Side-chain preferences of a minibinder against a HEPN domain-containing protein

A largely helical site on this HEPN domain-containing protein mixes aromatic and aliphatic side chains with acidic and basic ones. The problem for a binder is to cover the nonpolar surface without leaving buried polar groups unpaired. All structures and outcomes here are computed, and none comes from an experiment.

Target sequence: MEQNRTNKTLKWCFKIKNGLKAVEPNERLSKSYLEEAKSSLARAEKDFQEGDLLWASVVIYYSDYYALYSFLQRIGLKCENHACSISAVKYLLGEEKTKIINEHKDKRIDAQYYMKIGKEEEIEEMLKEAKEFVSMFDGIVSDINDEEVQAYRDAMIPNDKATANEQSNAKANNED

Starting 70-residue binder: MSEIAKAIKRELEAAAKLVAEGKTGDEYWNKLDKAVMEFLRSREKLSPDEERILKNALESIFIGIAKLRQ

Computed backbone of the complex, before any changes:
Amino acid sequence: MEQNRTNKTLKWCFKIKNGLKAVEPNERLSKSYLEEAKSSLARAEKDFQEGDLLWASVVIYYSDYYALYSFLQRIGLKCENHACSISAVKYLLGEEKTKIINEHKDKRIDAQYYMKIGKEEEIEEMLKEAKEFVSMFDGIVSDINDEEVQAYRDAMIPNDKATANEQSNAKANNED
Amino acid sequence: MSEIAKAIKRELEAAAKLVAEGKTGDEYWNKLDKAVMEFLRSREKLSPDEERILKNALESIFIGIAKLRQ
């Protein structure tokens, strides 16, 4: 008998109404989200150059999110909950791959200080980090092949419905 | 206001209602993120007055959140 363990947070994310759902992998839609990420990053840079520091910092986060979401579409996960999307990517790719978006997400949450934000240097650093993040996910998504897509899906979306046939009389063939 | 601006405003009002009720967890963030992403996707279709109204509504939500997290 096979046990497919998912972390407790991800189980909750698959249960909630606007959480994670398995869908067909969609390479075209994935590329569209990468283009949205790049377009949003250009808008954030424009907002920064025009002195709209509040909006630059806000738009930076959503450009990161579009890049991260492109990976989810490449492997066939749909999710409207941002925390769940980020948690799924952290589980699959590791904490290092989500460090930047979490820092930017926190600064978006730190909007309580927006009226006192005067740190152009901080926003400029966030723009550099967002460029790195979007480029990193562009590379990840571009390099994934179909075998890797299936491996990511197997890690996230347990599928044991075929146990009756594949494991029936083959205890020697069913060594894990 | 355009239909796009009205739709975004409704989403922001839903998020503001959650803030007023002290409900600042996942439901609030899901509604806020949805509204902001729709605003950003629609930004070039909005008049300058519509954009200003929606930005002010969003900023006022953020200020409200900051006060709750004191």

Each step mutates the parent, meaning the best binder so far, and mutations are carried forward only where stated.

The first step puts alanine in place of Asp33 and arginine in place of Met37, on the binder's second helix. Asp33 hydrogen-bonds to target Tyr62 and His82 and forms a salt bridge with Arg108; Met37 lies against target Tyr62, Tyr65 and Tyr66. The variant comes out far behind in the prediction, with no reliable pose. Lost polar bonds or a charge among the rings could be responsible.

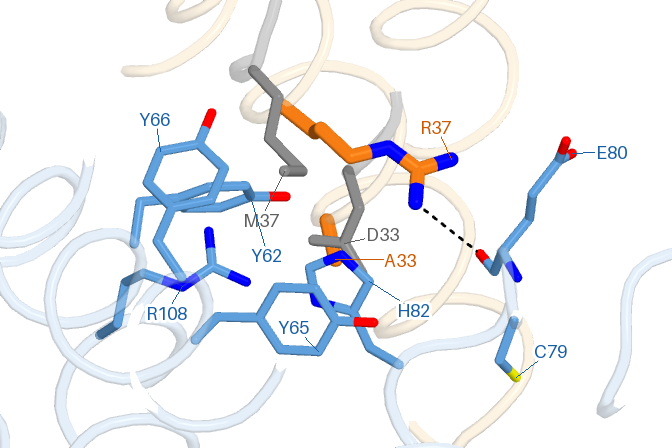
Alanine at 33 and arginine at 37 near target Tyr62, Tyr66 and Arg108, with old side chains gray, new ones orange and target residues blue. Throughout, dashed lines are the polar contacts of just the one model drawn; some don't hold up in repeat predictions, and the text doesn't count them.

Next come tryptophans in place of Asp33, with that same polar network, and Leu58, which rests on target Trp55 from the third helix. In the prediction, this pair falls far behind. Its placement is uncertain, and either large ring may crowd the interface.

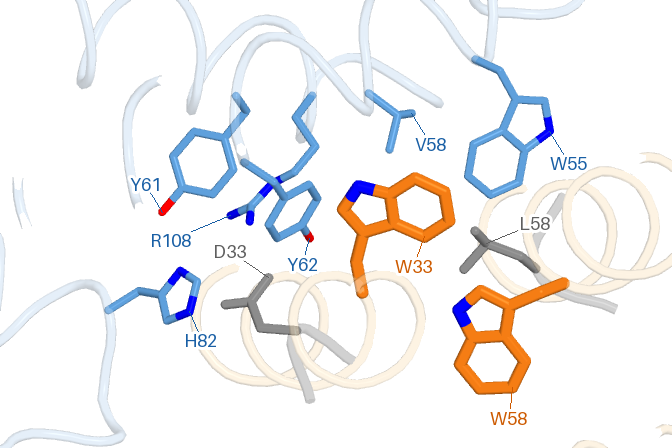
Tryptophans at 33 and 58, overlaid on the parent's pose, near target Tyr62 and Trp55.

The third step combines glutamine in place of Asp33, the partner of target Arg108, with phenylalanine in place of Ile63, which has no stable target contact. It comes out far behind, without a dependable pose. Glutamine may be too long for the site, though the phenylalanine could also contribute.

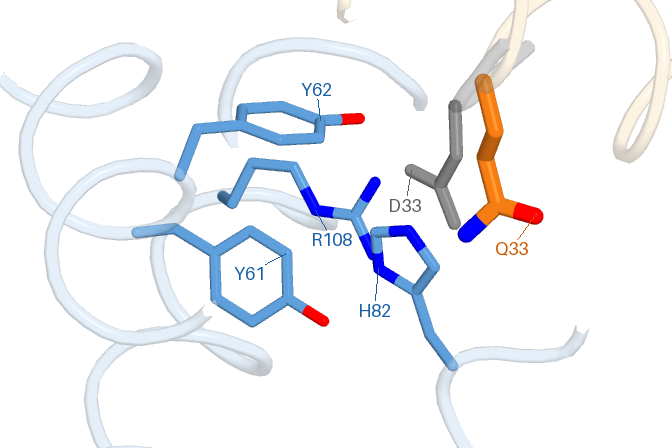
Glutamine at 33 beside target Tyr62, His82 and Arg108.

Tryptophan in place of Leu40 accompanies phenylalanine in place of Lys55. The leucine touches target Val59 and Tyr62, and the lysine lies along target Trp55. The prediction puts the variant far behind and cannot place it confidently. Excess bulk is a plausible cause.

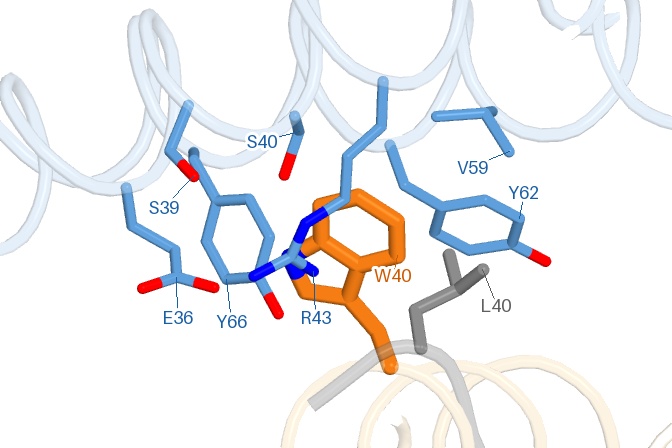
Tryptophan at 40, overlaid on the parent's pose, near target Val59 and Tyr62.

The fifth step puts threonine in place of Phe39, which contacts target Trp55, and glutamate in place of Arg41, which grazes target Glu36 and Tyr66. This design comes out far ahead in the prediction and becomes the parent. Thr39 makes no lasting contact, while Glu41 settles against both of its target neighbors and hydrogen-bonds to Tyr66. That bond may explain the gain, but its effect cannot be separated from removing the phenylalanine.

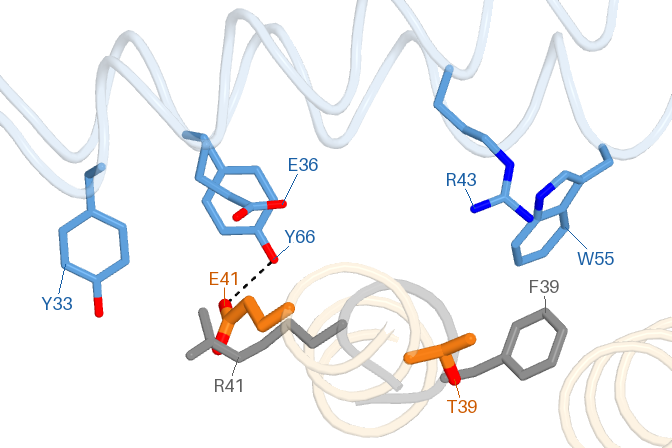
Glutamate at 41 and threonine at 39, with target Glu36, Trp55 and Tyr66.

Methionine in place of Leu32, which brushes target Tyr62, is paired with leucine in place of Phe62, now resting on target Leu54 and Val58. The result is about level with the parent. Met32 remains marginal and Leu62 touches the target only lightly, suggesting that a smaller hydrophobic group is tolerated at 62.

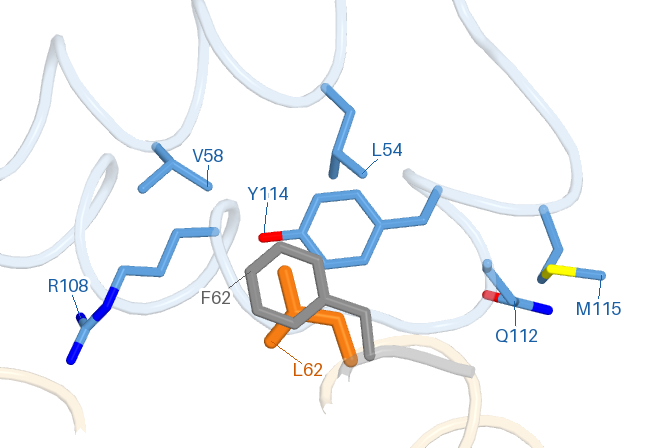
Leucine at 62 near target Leu54, Val58 and Arg108.

The seventh step tries valine in place of Leu40, against target Val59 and Tyr62, and methionine in place of Ala66, at the edge of target Tyr113. It comes out behind. Val40 makes only glancing contacts and Met66 adds none, although binder Thr39 now reaches target Trp55. Valine is probably too short to fill the leucine's space.

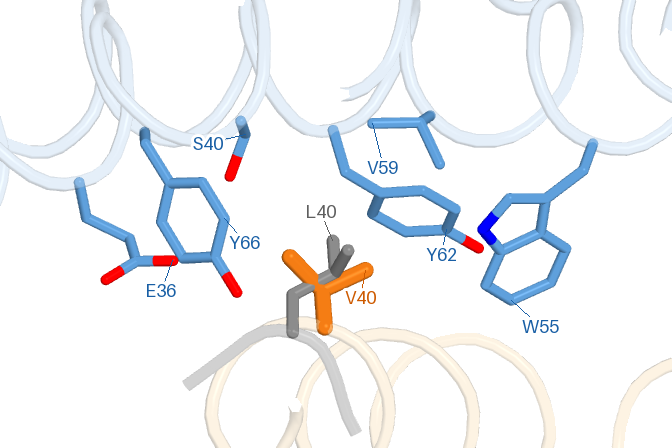
Valine at 40 among target Trp55, Val59 and Tyr62.

Aspartate in place of Met37 and arginine in place of Glu41 alter two residues that touch and hydrogen-bond to target Tyr66, the methionine bonding through its backbone. The pair lands far behind in the prediction. Asp37 bonds to target Tyr66 but loses the packing across the three tyrosines, while Arg41 bonds to target Tyr33. These polar contacts apparently cannot replace the nonpolar cover.

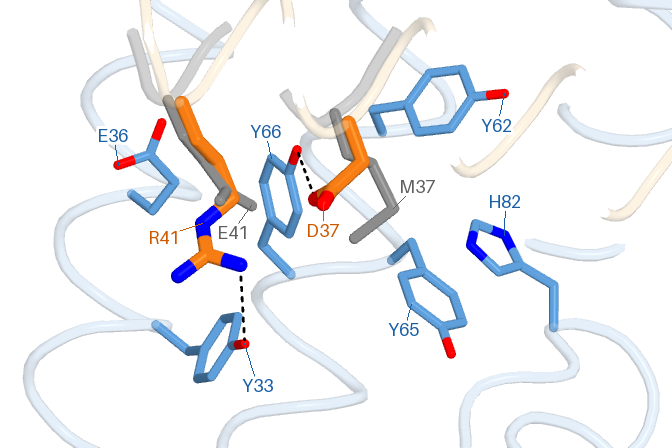
Aspartate at 37 and arginine at 41, with target Tyr33, Tyr62, Tyr65 and Tyr66.

The ninth step places isoleucine in place of Leu58, on target Trp55, and leucine in place of Glu59, on target Leu54. The variant comes out ahead, and both mutations pass into the parent. Ile58 keeps its contact and Leu59 covers both target residues, plausibly suiting this greasy patch better than a carboxylate. Binder Phe62 shifts from target Leu54 to Arg108, binder Ile65 gains target Ile109, and binder Asp33 loses its hydrogen bond to target His82.

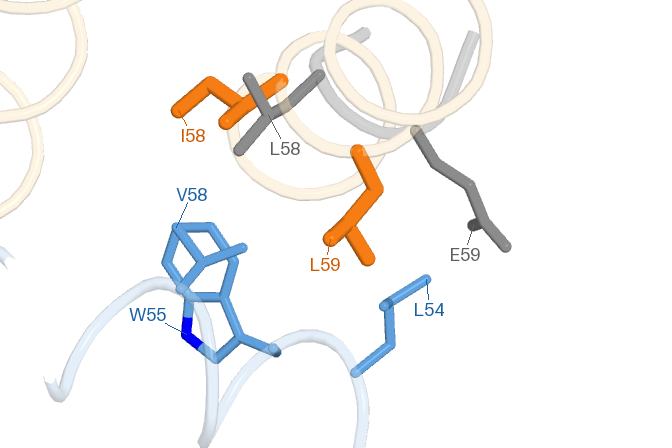
Isoleucine at 58 and leucine at 59 beside target Leu54 and Trp55.

Asparagine in place of Asp26, which skims target Trp12 and Asn81, comes with valine in place of Arg69, which leans on target Ile109. The prediction is essentially unchanged. Asn26 stays peripheral and Val69 scarcely reaches the isoleucine, so neither original side chain seems essential.

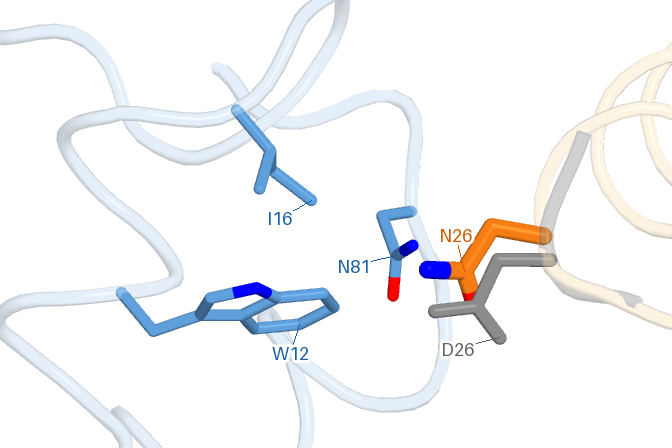
Asparagine at 26 near target Trp12 and Asn81.

The eleventh step introduces glutamate in place of Arg43 and lysine in place of Leu59. Binder Arg43 pairs with target Glu36 and bonds to Ser39, but sits near the target's own Arg43; Leu59 covers target Leu54 and Trp55. Variant and parent finish about even. Glu43 forms a salt bridge with target Arg43, apparently trading one ion pair for another. Lys59 preserves the packing, probably through its methylene groups, and pairs with target Asp52.

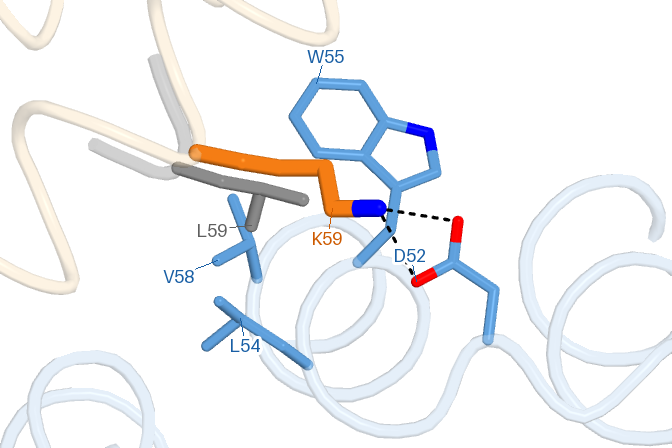
Lysine at 59 with target Asp52, Leu54 and Trp55.

Glutamine in place of Asn30, lightly touching target Asn18, Glu80 and Asn81, joins proline in place of Asp33, which engages target Tyr62, His82 and Arg108. This variant comes out far behind and has no trustworthy pose. Proline is the likelier cause, since it removes the polar group and tends to disrupt helices.

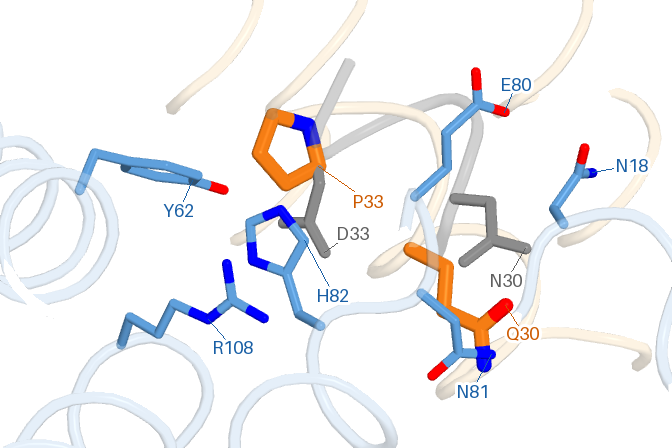
Glutamine at 30 and proline at 33, overlaid on the parent's pose, near target Asn81, His82 and Arg108.

The thirteenth step has asparagine in place of Asp33, within that same network, and glycine in place of Ala66, which contacts target Ala111. It runs level in the prediction. Asn33 hydrogen-bonds to target Tyr62 and Arg108 and still lies against His82, while Gly66 grazes target Ile109 and Tyr113. Size and hydrogen bonding may therefore matter more than charge at 33.

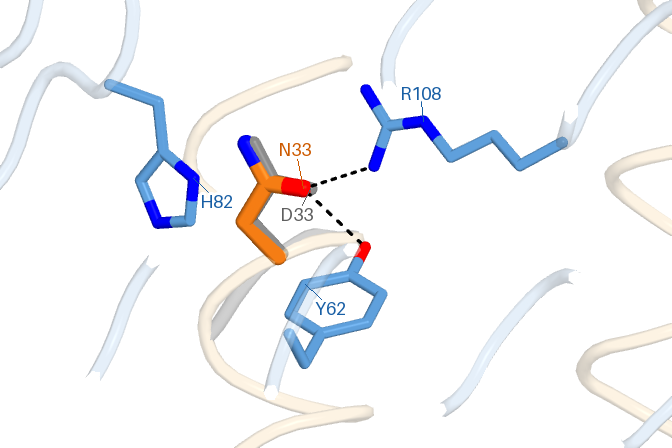
Asparagine at 33 among target Tyr62, His82 and Arg108.

Methionine goes in place of Leu40, on target Val59 and Tyr62, and glutamine in place of Glu41, on target Glu36 and Tyr66. Neither design pulls ahead. Met40 retains target Tyr62 and Gln41 still bonds to target Tyr66, although binder Met37 loses its backbone bond. Keeping contact with these rings appears sufficient.

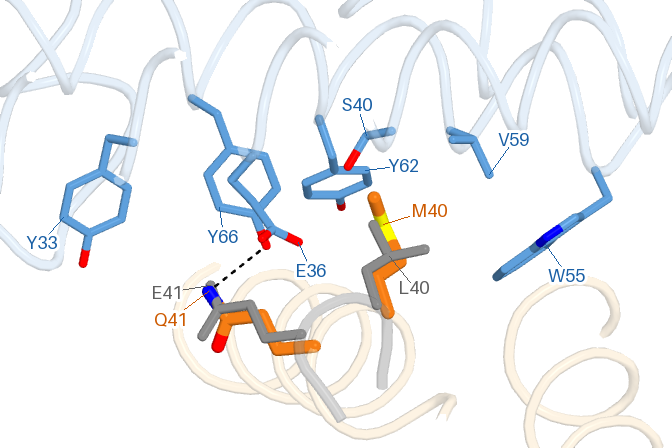
Methionine at 40 and glutamine at 41, with target Val59, Tyr62 and Tyr66.

The fifteenth step sets arginines in place of Met37, across the target's three tyrosines, and Glu41, bonded to target Tyr66. The prediction leaves it behind the parent. Arg37 finds target Tyr33, Glu36 and Tyr66, but Arg41 hardly engages, binder Leu40 leaves target Tyr62, and binder Arg43 loses its bond to target Ser39. The new contacts seem not to repay these losses.

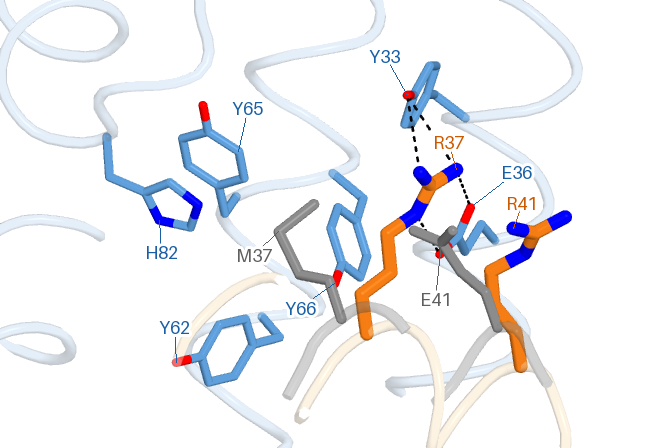
Arginines at 37 and 41 near target Tyr33, Glu36 and Tyr66.

Asparagines then stand in place of Lys55, which pairs with target Asp52 and touches Trp55, and Phe62, which spans target Val58, Arg108 and Ile109. The design comes out far behind. Asn55 keeps the tryptophan contact without the salt bridge, Asn62 makes only faint contacts, and binder Ile65 loses target Ile109. Since leucine is tolerated at 62, lost hydrophobicity there may matter, as may the missing ion pair.

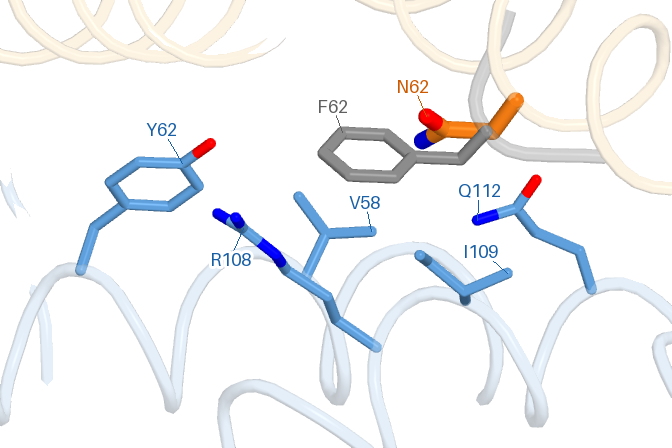
Asparagine at 62 with target Val58, Arg108 and Ile109.

The seventeenth step puts phenylalanine in place of Tyr28, which lacks a stable target contact, and glycine in place of Ala66, against target Ala111. It comes out ahead in the prediction and becomes the parent. Phe28 stays out of the interface and Gly66 only brushes it, but binder Phe62 gains target Gln112 and binder Gln70 gains target Tyr113. The helix end may settle closer, although glycine brings no net gain alongside Asn33, and neither mutation is tested alone.

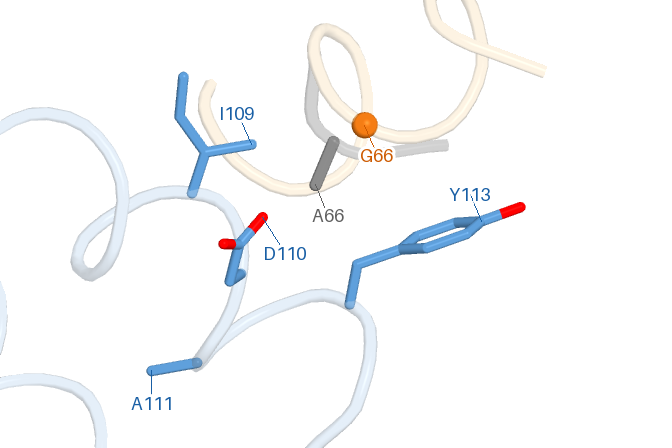
Glycine at 66 near target Ile109, Ala111 and Tyr113.

Glycine in place of Ala14 and glutamate in place of Asp49 change residues on the first and third helices that have no persistent target contacts. The outcome is about even. Neither replacement engages the target, which probably explains the indifference.

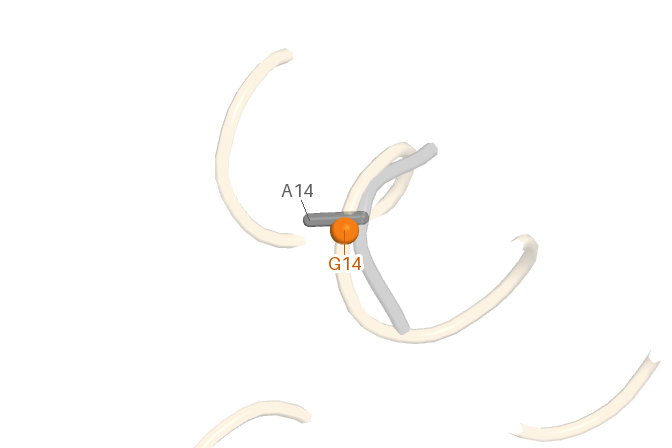
Glycine at 14, with no target residue close enough to show.

The best design comes from the seventeenth step and is far ahead of the start in the prediction. It carries Phe28, Thr39, Glu41, Ile58, Leu59 and Gly66, and its interface is modelled with confidence.

Final sequence: MSEIAKAIKRELEAAAKLVAEGKTGDEFWNKLDKAVMETLESREKLSPDEERILKNAILSIFIGIGKLRQ

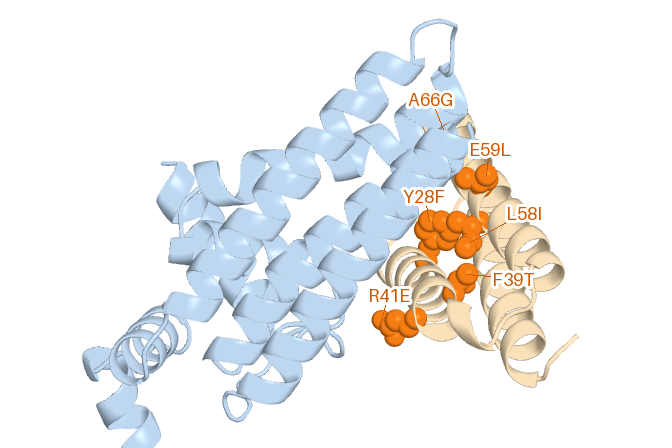
The final complex, with the target pale blue, the binder pale orange and side chains that differ from the start as orange spheres.

Although paired mutations leave individual contributions uncertain, the predictions favor a consistent pattern. On the binder's second helix, they favor a short hydrogen-bonding residue at 33, aspartate or asparagine, facing target Tyr62, His82 and Arg108. Methionine at 37 and leucine or methionine at 40 cover the target's tyrosines, while glutamate or glutamine at 41 bonds to target Tyr66. On the third helix, they favor lysine at 55 near target Asp52, aliphatic packing from 58 and 59 on target Leu54 and Trp55, a hydrophobic residue at 62 and a small one at 66. Variants fall behind when they carry alanine, glutamine, tryptophan or proline at 33, a charge at 37, valine at 40, aromatic bulk at 40, 55 or 58, or asparagines at both 55 and 62.